# Designing a minibinder for a Chryseobacterium adhesin head protein

A phenylalanine sits among asparagine-rich loops on our target, a putative auto-transporter adhesin head GIN domain-containing protein from Chryseobacterium.

The target sequence, possibly one domain of the protein: MNFTYNTLKLIVVIITFLPFQNYYSQMIKSELSLNDNVFNEINIKNFGKVFLSKGKANSFIIERNSDDDKYIDFKIVDGVVFLNSVHSTEESKKDNYNIYLTVKNENISINALNLGSFQTEDKADFKTIKLKIINCGHINLLVASQSLFLDLQNVFSLKIGGQTDALTLQKNNVILSNLRKLKVKNN

The starting minibinder, 87 residues long: MPKLKPFEMTIPADSVAEVEDHLRNFFGAADVETSGPAVEPDGDVAAARVVRRAARLIARRKGYRPVRVRRDGNEYTITFAPRPRRR

Predicted starting complex, target first:
Amino acid sequence: MNFTYNTLKLIVVIITFLPFQNYYSQMIKSELSLNDNVFNEINIKNFGKVFLSKGKANSFIIERNSDDDKYIDFKIVDGVVFLNSVHSTEESKKDNYNIYLTVKNENISINALNLGSFQTEDKADFKTIKLKIINCGHINLLVASQSLFLDLQNVFSLKIGGQTDALTLQKNNVILSNLRKLKVKNN
Amino acid sequence: MPKLKPFEMTIPADSVAEVEDHLRNFFGAADVETSGPAVEPDGDVAAARVVRRAARLIARRKGYRPVRVRRDGNEYTITFAPRPRRR
Repeated sequence: MNFTYNTLKLIVVIITFLPFQNYYSQMIKSELSLNDNVFNEINIKNFGKVFLSKGKANSFIIERNSDDDKYIDFKIVDGVVFLNSVHSTEESKKDNYNIYLTVKNENISINALNLGSFQTEDKADFKTIKLKIINCGHINLLVASQSLFLDLQNVFSLKIGGQTDALTLQKNNVILSNLRKLKVKNN
Repeated sequence: MPKLKPFEMTIPADSVAEVEDHLRNFFGAADVETSGPAVEPDGDVAAARVVRRAARLIARRKGYRPVRVRRDGNEYTITFAPRPRRR
């Protein structure tokens, strides 16, 4: 058994990553531990970009462009996920925490406050999608659902494409709106 | 090309820095520098003035200007109006 040879291979891999990691030190990805908890609702606030996708397993990945004093307040209580990006009162870098939400559920309900953007990463084929979003710069959705419910307040830009069988859309101060590429089967 | 309309936004925040961070995210203005204070402003009027100055720099990215800023407790209320377009 050549223990020293295997140790040298490990060291070479680490050295190769160190310069690369320094070059990308402004961007760190980390996965939140869901511990197989069941949830049916996500409450999220104070993030930069939020990306939603449907997948085979639940996976929440935080993306930071700094290692400063910001942190995530994360908990799951009675089937509700709470995610809040907490900012220090001291001067900080202009950091935006981004988050990738991959959800296996057929029905998803999200309440969001103070986002830079909310968008689907690809075509979101949830059975039902319910979004209540307050104070969001850009919303860009590509959907394939049976039901799409949107309750939006203070949104600069809204873009929806794809198809849904039923659409409920409540808008309060949506500056720019483009639903031209959305097909609604039921009325 | 779309006709911009005034709107009002209430931002819960514990500091001026949090308000500025959200405004940068909302208006897509991550590159805009503001001269944020190293120390949190003392009192509602001072905090509102700092936020108003930052909002003016940030919101112009999307053709807006702040016309009123008020802090009440941990909530900042900002009224935005379209910038005058010249003449």

That phenylalanine, target F156, initially touches the binder's F26, K62 and Y64, while the binder's first strand and first helix supply most other contacts. Each round makes substitutions in the current lead, the best design so far. Residues belong to the binder unless marked as the target's. All structures and binding outcomes here are computed, not measured.

1. Q: E18, in the first helix, rests against target H87. If E18I were made, would you expect a stronger or weaker binder? A: Weaker, by prediction. Isoleucine still touches that histidine, but the binder shifts and P12 leaves target L113. A polar side chain may suit this spot better.

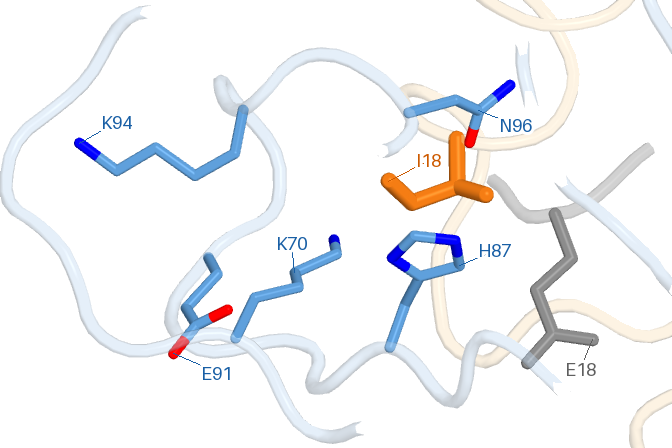
E18I near target H87, K70 and K94, with the old side chain gray, the new one orange and target residues blue. Dashes in these pictures mark polar contacts in a single prediction; some don't hold up in repeat predictions, and the text doesn't count them.

2. Q: Loop residue A30 grazes target K94. Is A30D a gain or a loss for binding? A: A predicted loss. Aspartate only brushes target K94 and N96, and T10 loses its backbone hydrogen bond to target N135. The added charge appears to earn nothing in return.

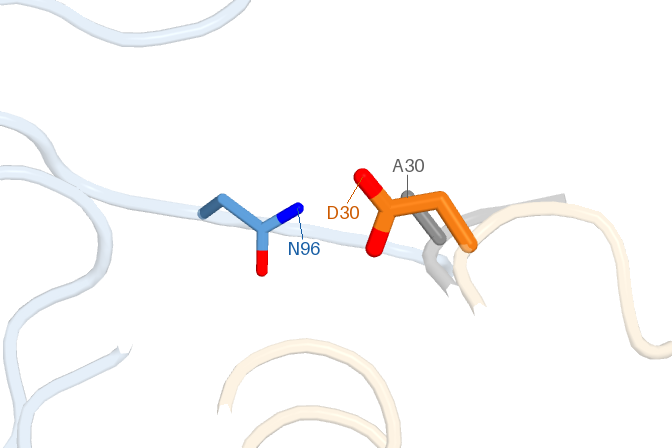
A30D beside target N96.

3. Q: F26, in the first helix, lies against target N135 to G137 and N154 to F156. Does F26Y improve, impair or maintain binding? A: It is predicted to improve binding and becomes the current lead. Tyrosine keeps most of the packing and adds a hydrogen bond to the backbone of target F156, plausibly the advantage in this pose.

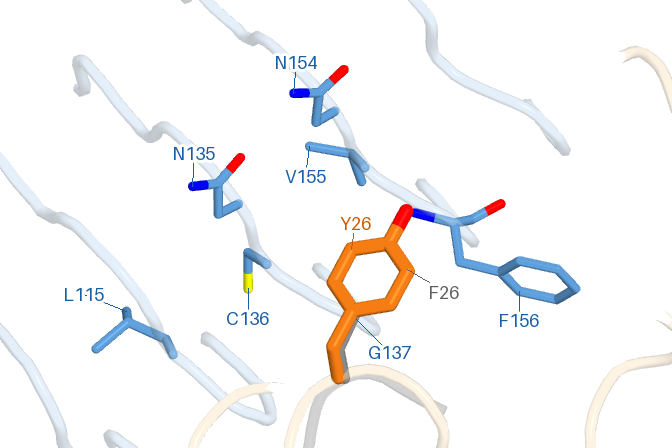
F26Y among target N135, G137, N154 and F156.

4. Q: A17, in the first helix, sits against target S92. Would A17N make a stronger or weaker binder? A: Weaker, as modelled. Asparagine gives up that contact and merely skims target H87 and E90, while E33 loses its salt bridge to target K94. The smaller alanine probably fits better.

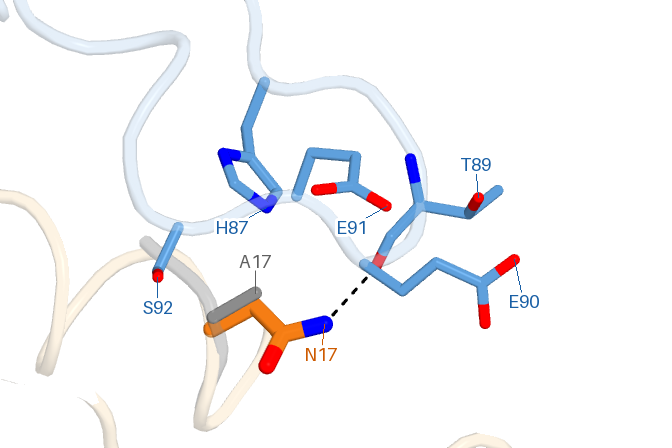
A17N near target H87, E90 and S92.

5. Q: D21 forms a salt bridge with target K70 and hydrogen bonds with target H87 and S92. Y26 nestles against the target's N135 and F156 loops, and Y64, in the second strand, grazes target F156 and I175. Is D21S/Y26E/Y64M a gain or a loss? A: A large predicted loss. The binder can no longer be placed reliably. Trading a packed ring for a charge is a plausible cause, but the three effects cannot be separated.

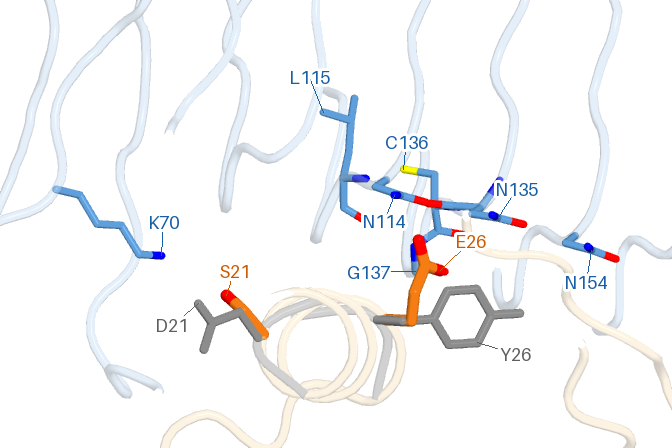
Y26E and D21S laid onto the earlier design's pose, with target K70, N114, N135 and N154.

6. Q: In the first strand, T10 makes a backbone hydrogen bond to target N135. H22, in the first helix, touches target N114 and N135, and loop residue T34 has no lasting partner. Does T10V/H22Q/T34V improve, impair or maintain binding? A: Computed binding improves, so all three carry forward. Q22 hydrogen-bonds to target N135, which V10 only brushes. The pose shifts, moving E8's backbone bond from target N154 to target N173 and separating D21 from target K70. The rearranged bonding may help, though no single substitution can take credit.

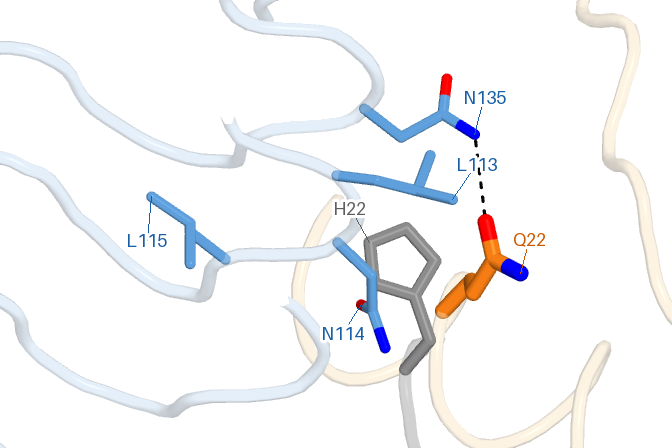
H22Q beside target N114 and N135.

7. Q: Q22 leans on target N114 and hydrogen-bonds to target N135. With Q22M, would you call the binder stronger or weaker? A: Much weaker, by prediction. Methionine retains the packing but loses the bond, and the binder moves. Since the side chains are similar in length, the missing polar group probably matters.

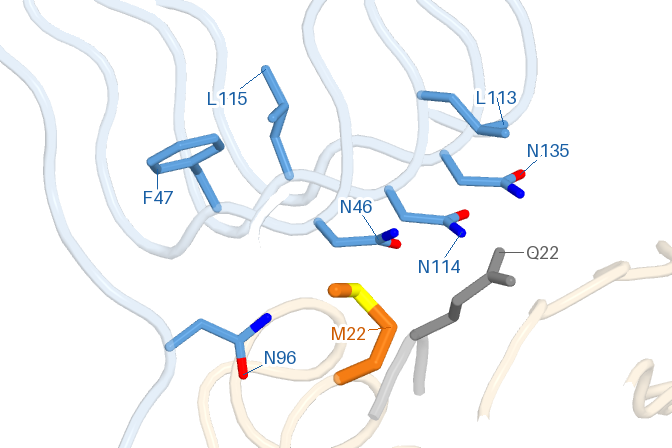
Q22M near target N96, N114 and N135.

8. Q: D21, in the first helix, now hydrogen-bonds to target N96 and N114. Is D21Q a gain or a loss, in your view? A: A large computed loss. Glutamine bonds to target H87 and N96 instead, and Q22 loses its bond to target N135. A longer, neutral side chain seems to disturb this polar network.

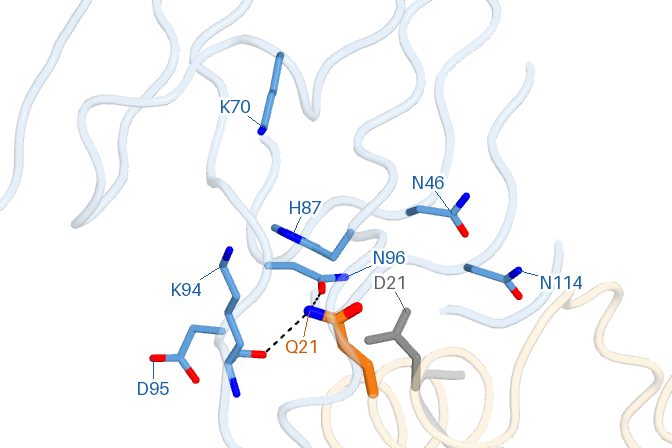
D21Q among target H87, N96 and N114.

9. Q: Loop residue G36 has no consistent contact with the target. Does G36N improve, impair or maintain binding? A: It is expected to maintain it, and the current lead stays. Asparagine adds a hydrogen bond to target S92, perhaps worth little because water can satisfy the same groups.

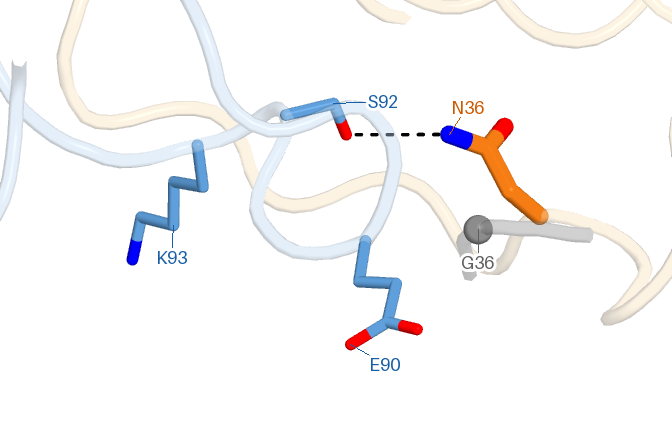
G36N near target E90, S92 and K93.

10. Q: V10 skims target N135 and N154, D21 bonds to target N96 and N114, and Y26 rests on target N154 to F156. Would V10T/D21Q/Y26F give a stronger or weaker binder? A: Much weaker, as modelled. T10 regains its backbone bond to target N135 and F26 stays packed, but Q21 only touches target N96, and N25 loses bonds to target F47 and N114. Given round 8, D21Q is the likeliest cause.

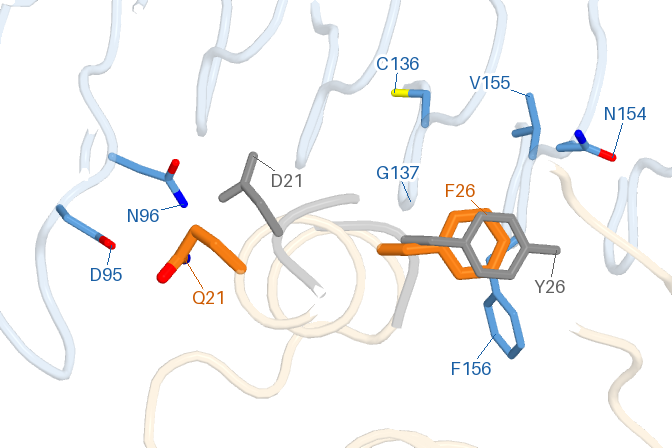
Y26F and D21Q with target N96, C136, N154 and F156.

11. Q: Y26 lies against target N154, V155 and F156. Is Y26F alone a gain or a loss? A: A predicted gain, making this the current lead. Phenylalanine keeps those contacts and reaches target I175, while V10 and Q22 gain backbone bonds to target N154 and N135, respectively. Tyrosine's hydrogen bond from round 3 is already absent before this substitution, so its hydroxyl may no longer pay its way in the shifted pose.

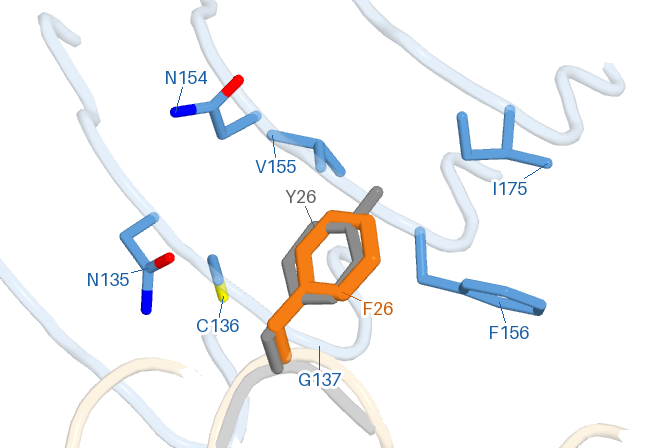
Y26F among target N154, V155, F156 and I175.

12. Q: R24, in the first helix, has no stable target partner in the current lead. Does R24K improve, impair or maintain binding? A: Modelled binding holds about level, so arginine stays. Lysine finds no partner either, and E8's backbone bond to target N173 drops out. Keeping the charge at an unengaged position probably changes little.

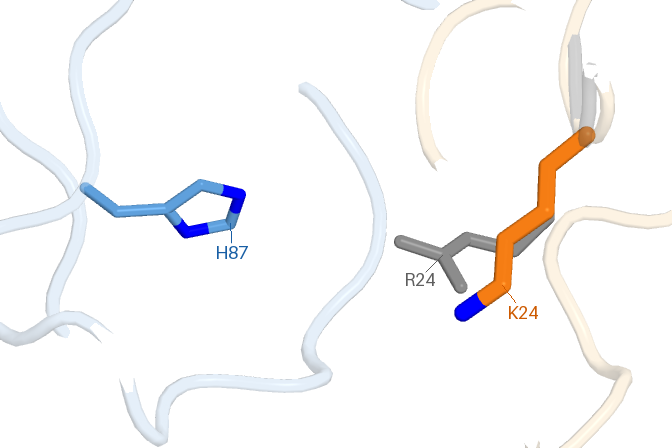
R24K with target H87.

13. Q: F7, in the first strand, touches target I175, F26 covers target N154 to F156 plus I175, and A30 grazes target D95. If F7Y/F26Y/A30G were made, would the binder be stronger or weaker? A: Far weaker, by prediction. The pose shifts: Y7 moves to target N154 and N173, Y26 toward target N135 and C136, and G30 brushes target K94. The added hydroxyls may draw both rings off target I175, though glycine's flexibility could also contribute.

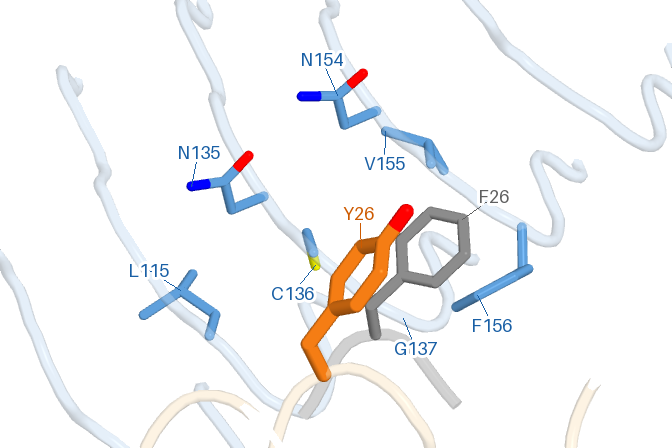
F26Y near target N135, C136, N154 and F156.

14. Q: Loop residue E33 lightly touches target S92. Is E33F a gain or a loss? A: A predicted wash, so it is not kept. Phenylalanine only skims target K93. D21 loses its bonds to target N96 and N114, and E8 its bond to target N173, so the contacts do not explain the level result.

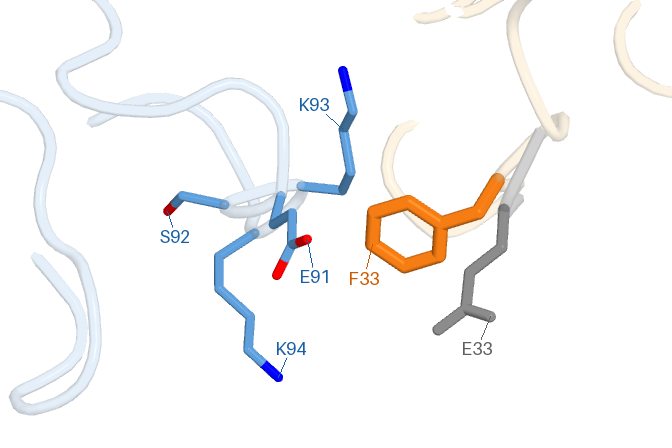
E33F beside target S92 and K93.

15. Q: D21 still bonds to target N96 and N114 in the current lead. With F26 present, does D21Q improve, impair or maintain binding? A: It sharply impairs computed binding. Glutamine bonds to the backbone of target D95 instead, the pose shifts, and Q22 loses its hold on target N135. Again, the short, charged aspartate seems the better fit.

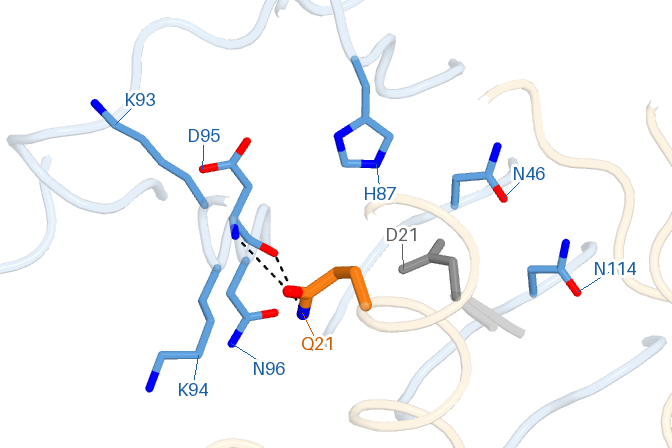
D21Q among target D95, N96 and N114.

The best design comes from round 11 and differs from the start by T10V/H22Q/T34V. It is predicted to bind far better than the starting design, with a confidently modelled interface.

Its sequence: MPKLKPFEMVIPADSVAEVEDQLRNFFGAADVEVSGPAVEPDGDVAAARVVRRAARLIARRKGYRPVRVRRDGNEYTITFAPRPRRR

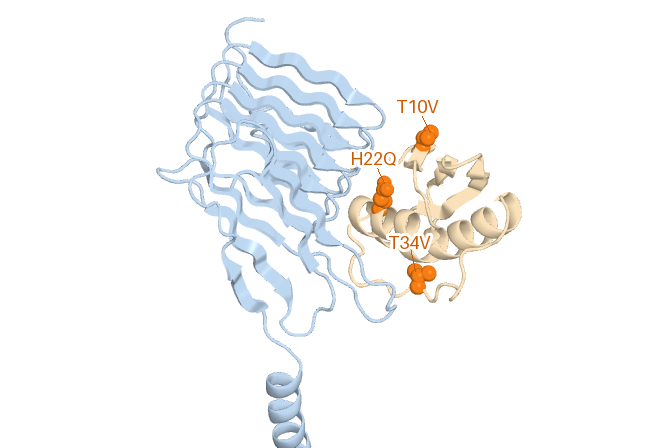
The final complex, with the target pale blue, the binder pale orange and the T10V/H22Q/T34V side chains as orange spheres.

So what does this target want? The predictions favor a nonpolar patch beside a polar network. F26, F27, K62 and Y64 gather around target F156, while F7 and F26 cover target I175. An aromatic ring suits position 26: tyrosine in the early pose, where it forms a hydrogen bond, and phenylalanine in the final one. The first strand attaches through backbone bonds from E8 and V10 to target N173 and N154.

Along the first helix, the predictions favor a short aspartate at 21 facing target N96 and N114, and a polar glutamine at 22 against target N114 and N135. N25, never substituted, bonds to the backbones of target F47, N114 and G116. They disfavor glutamine at 21, hydrophobic replacements at 18 or 22, asparagine at 17 and aspartate at 30, and show little benefit from the peripheral substitutions at 24, 33 and 36.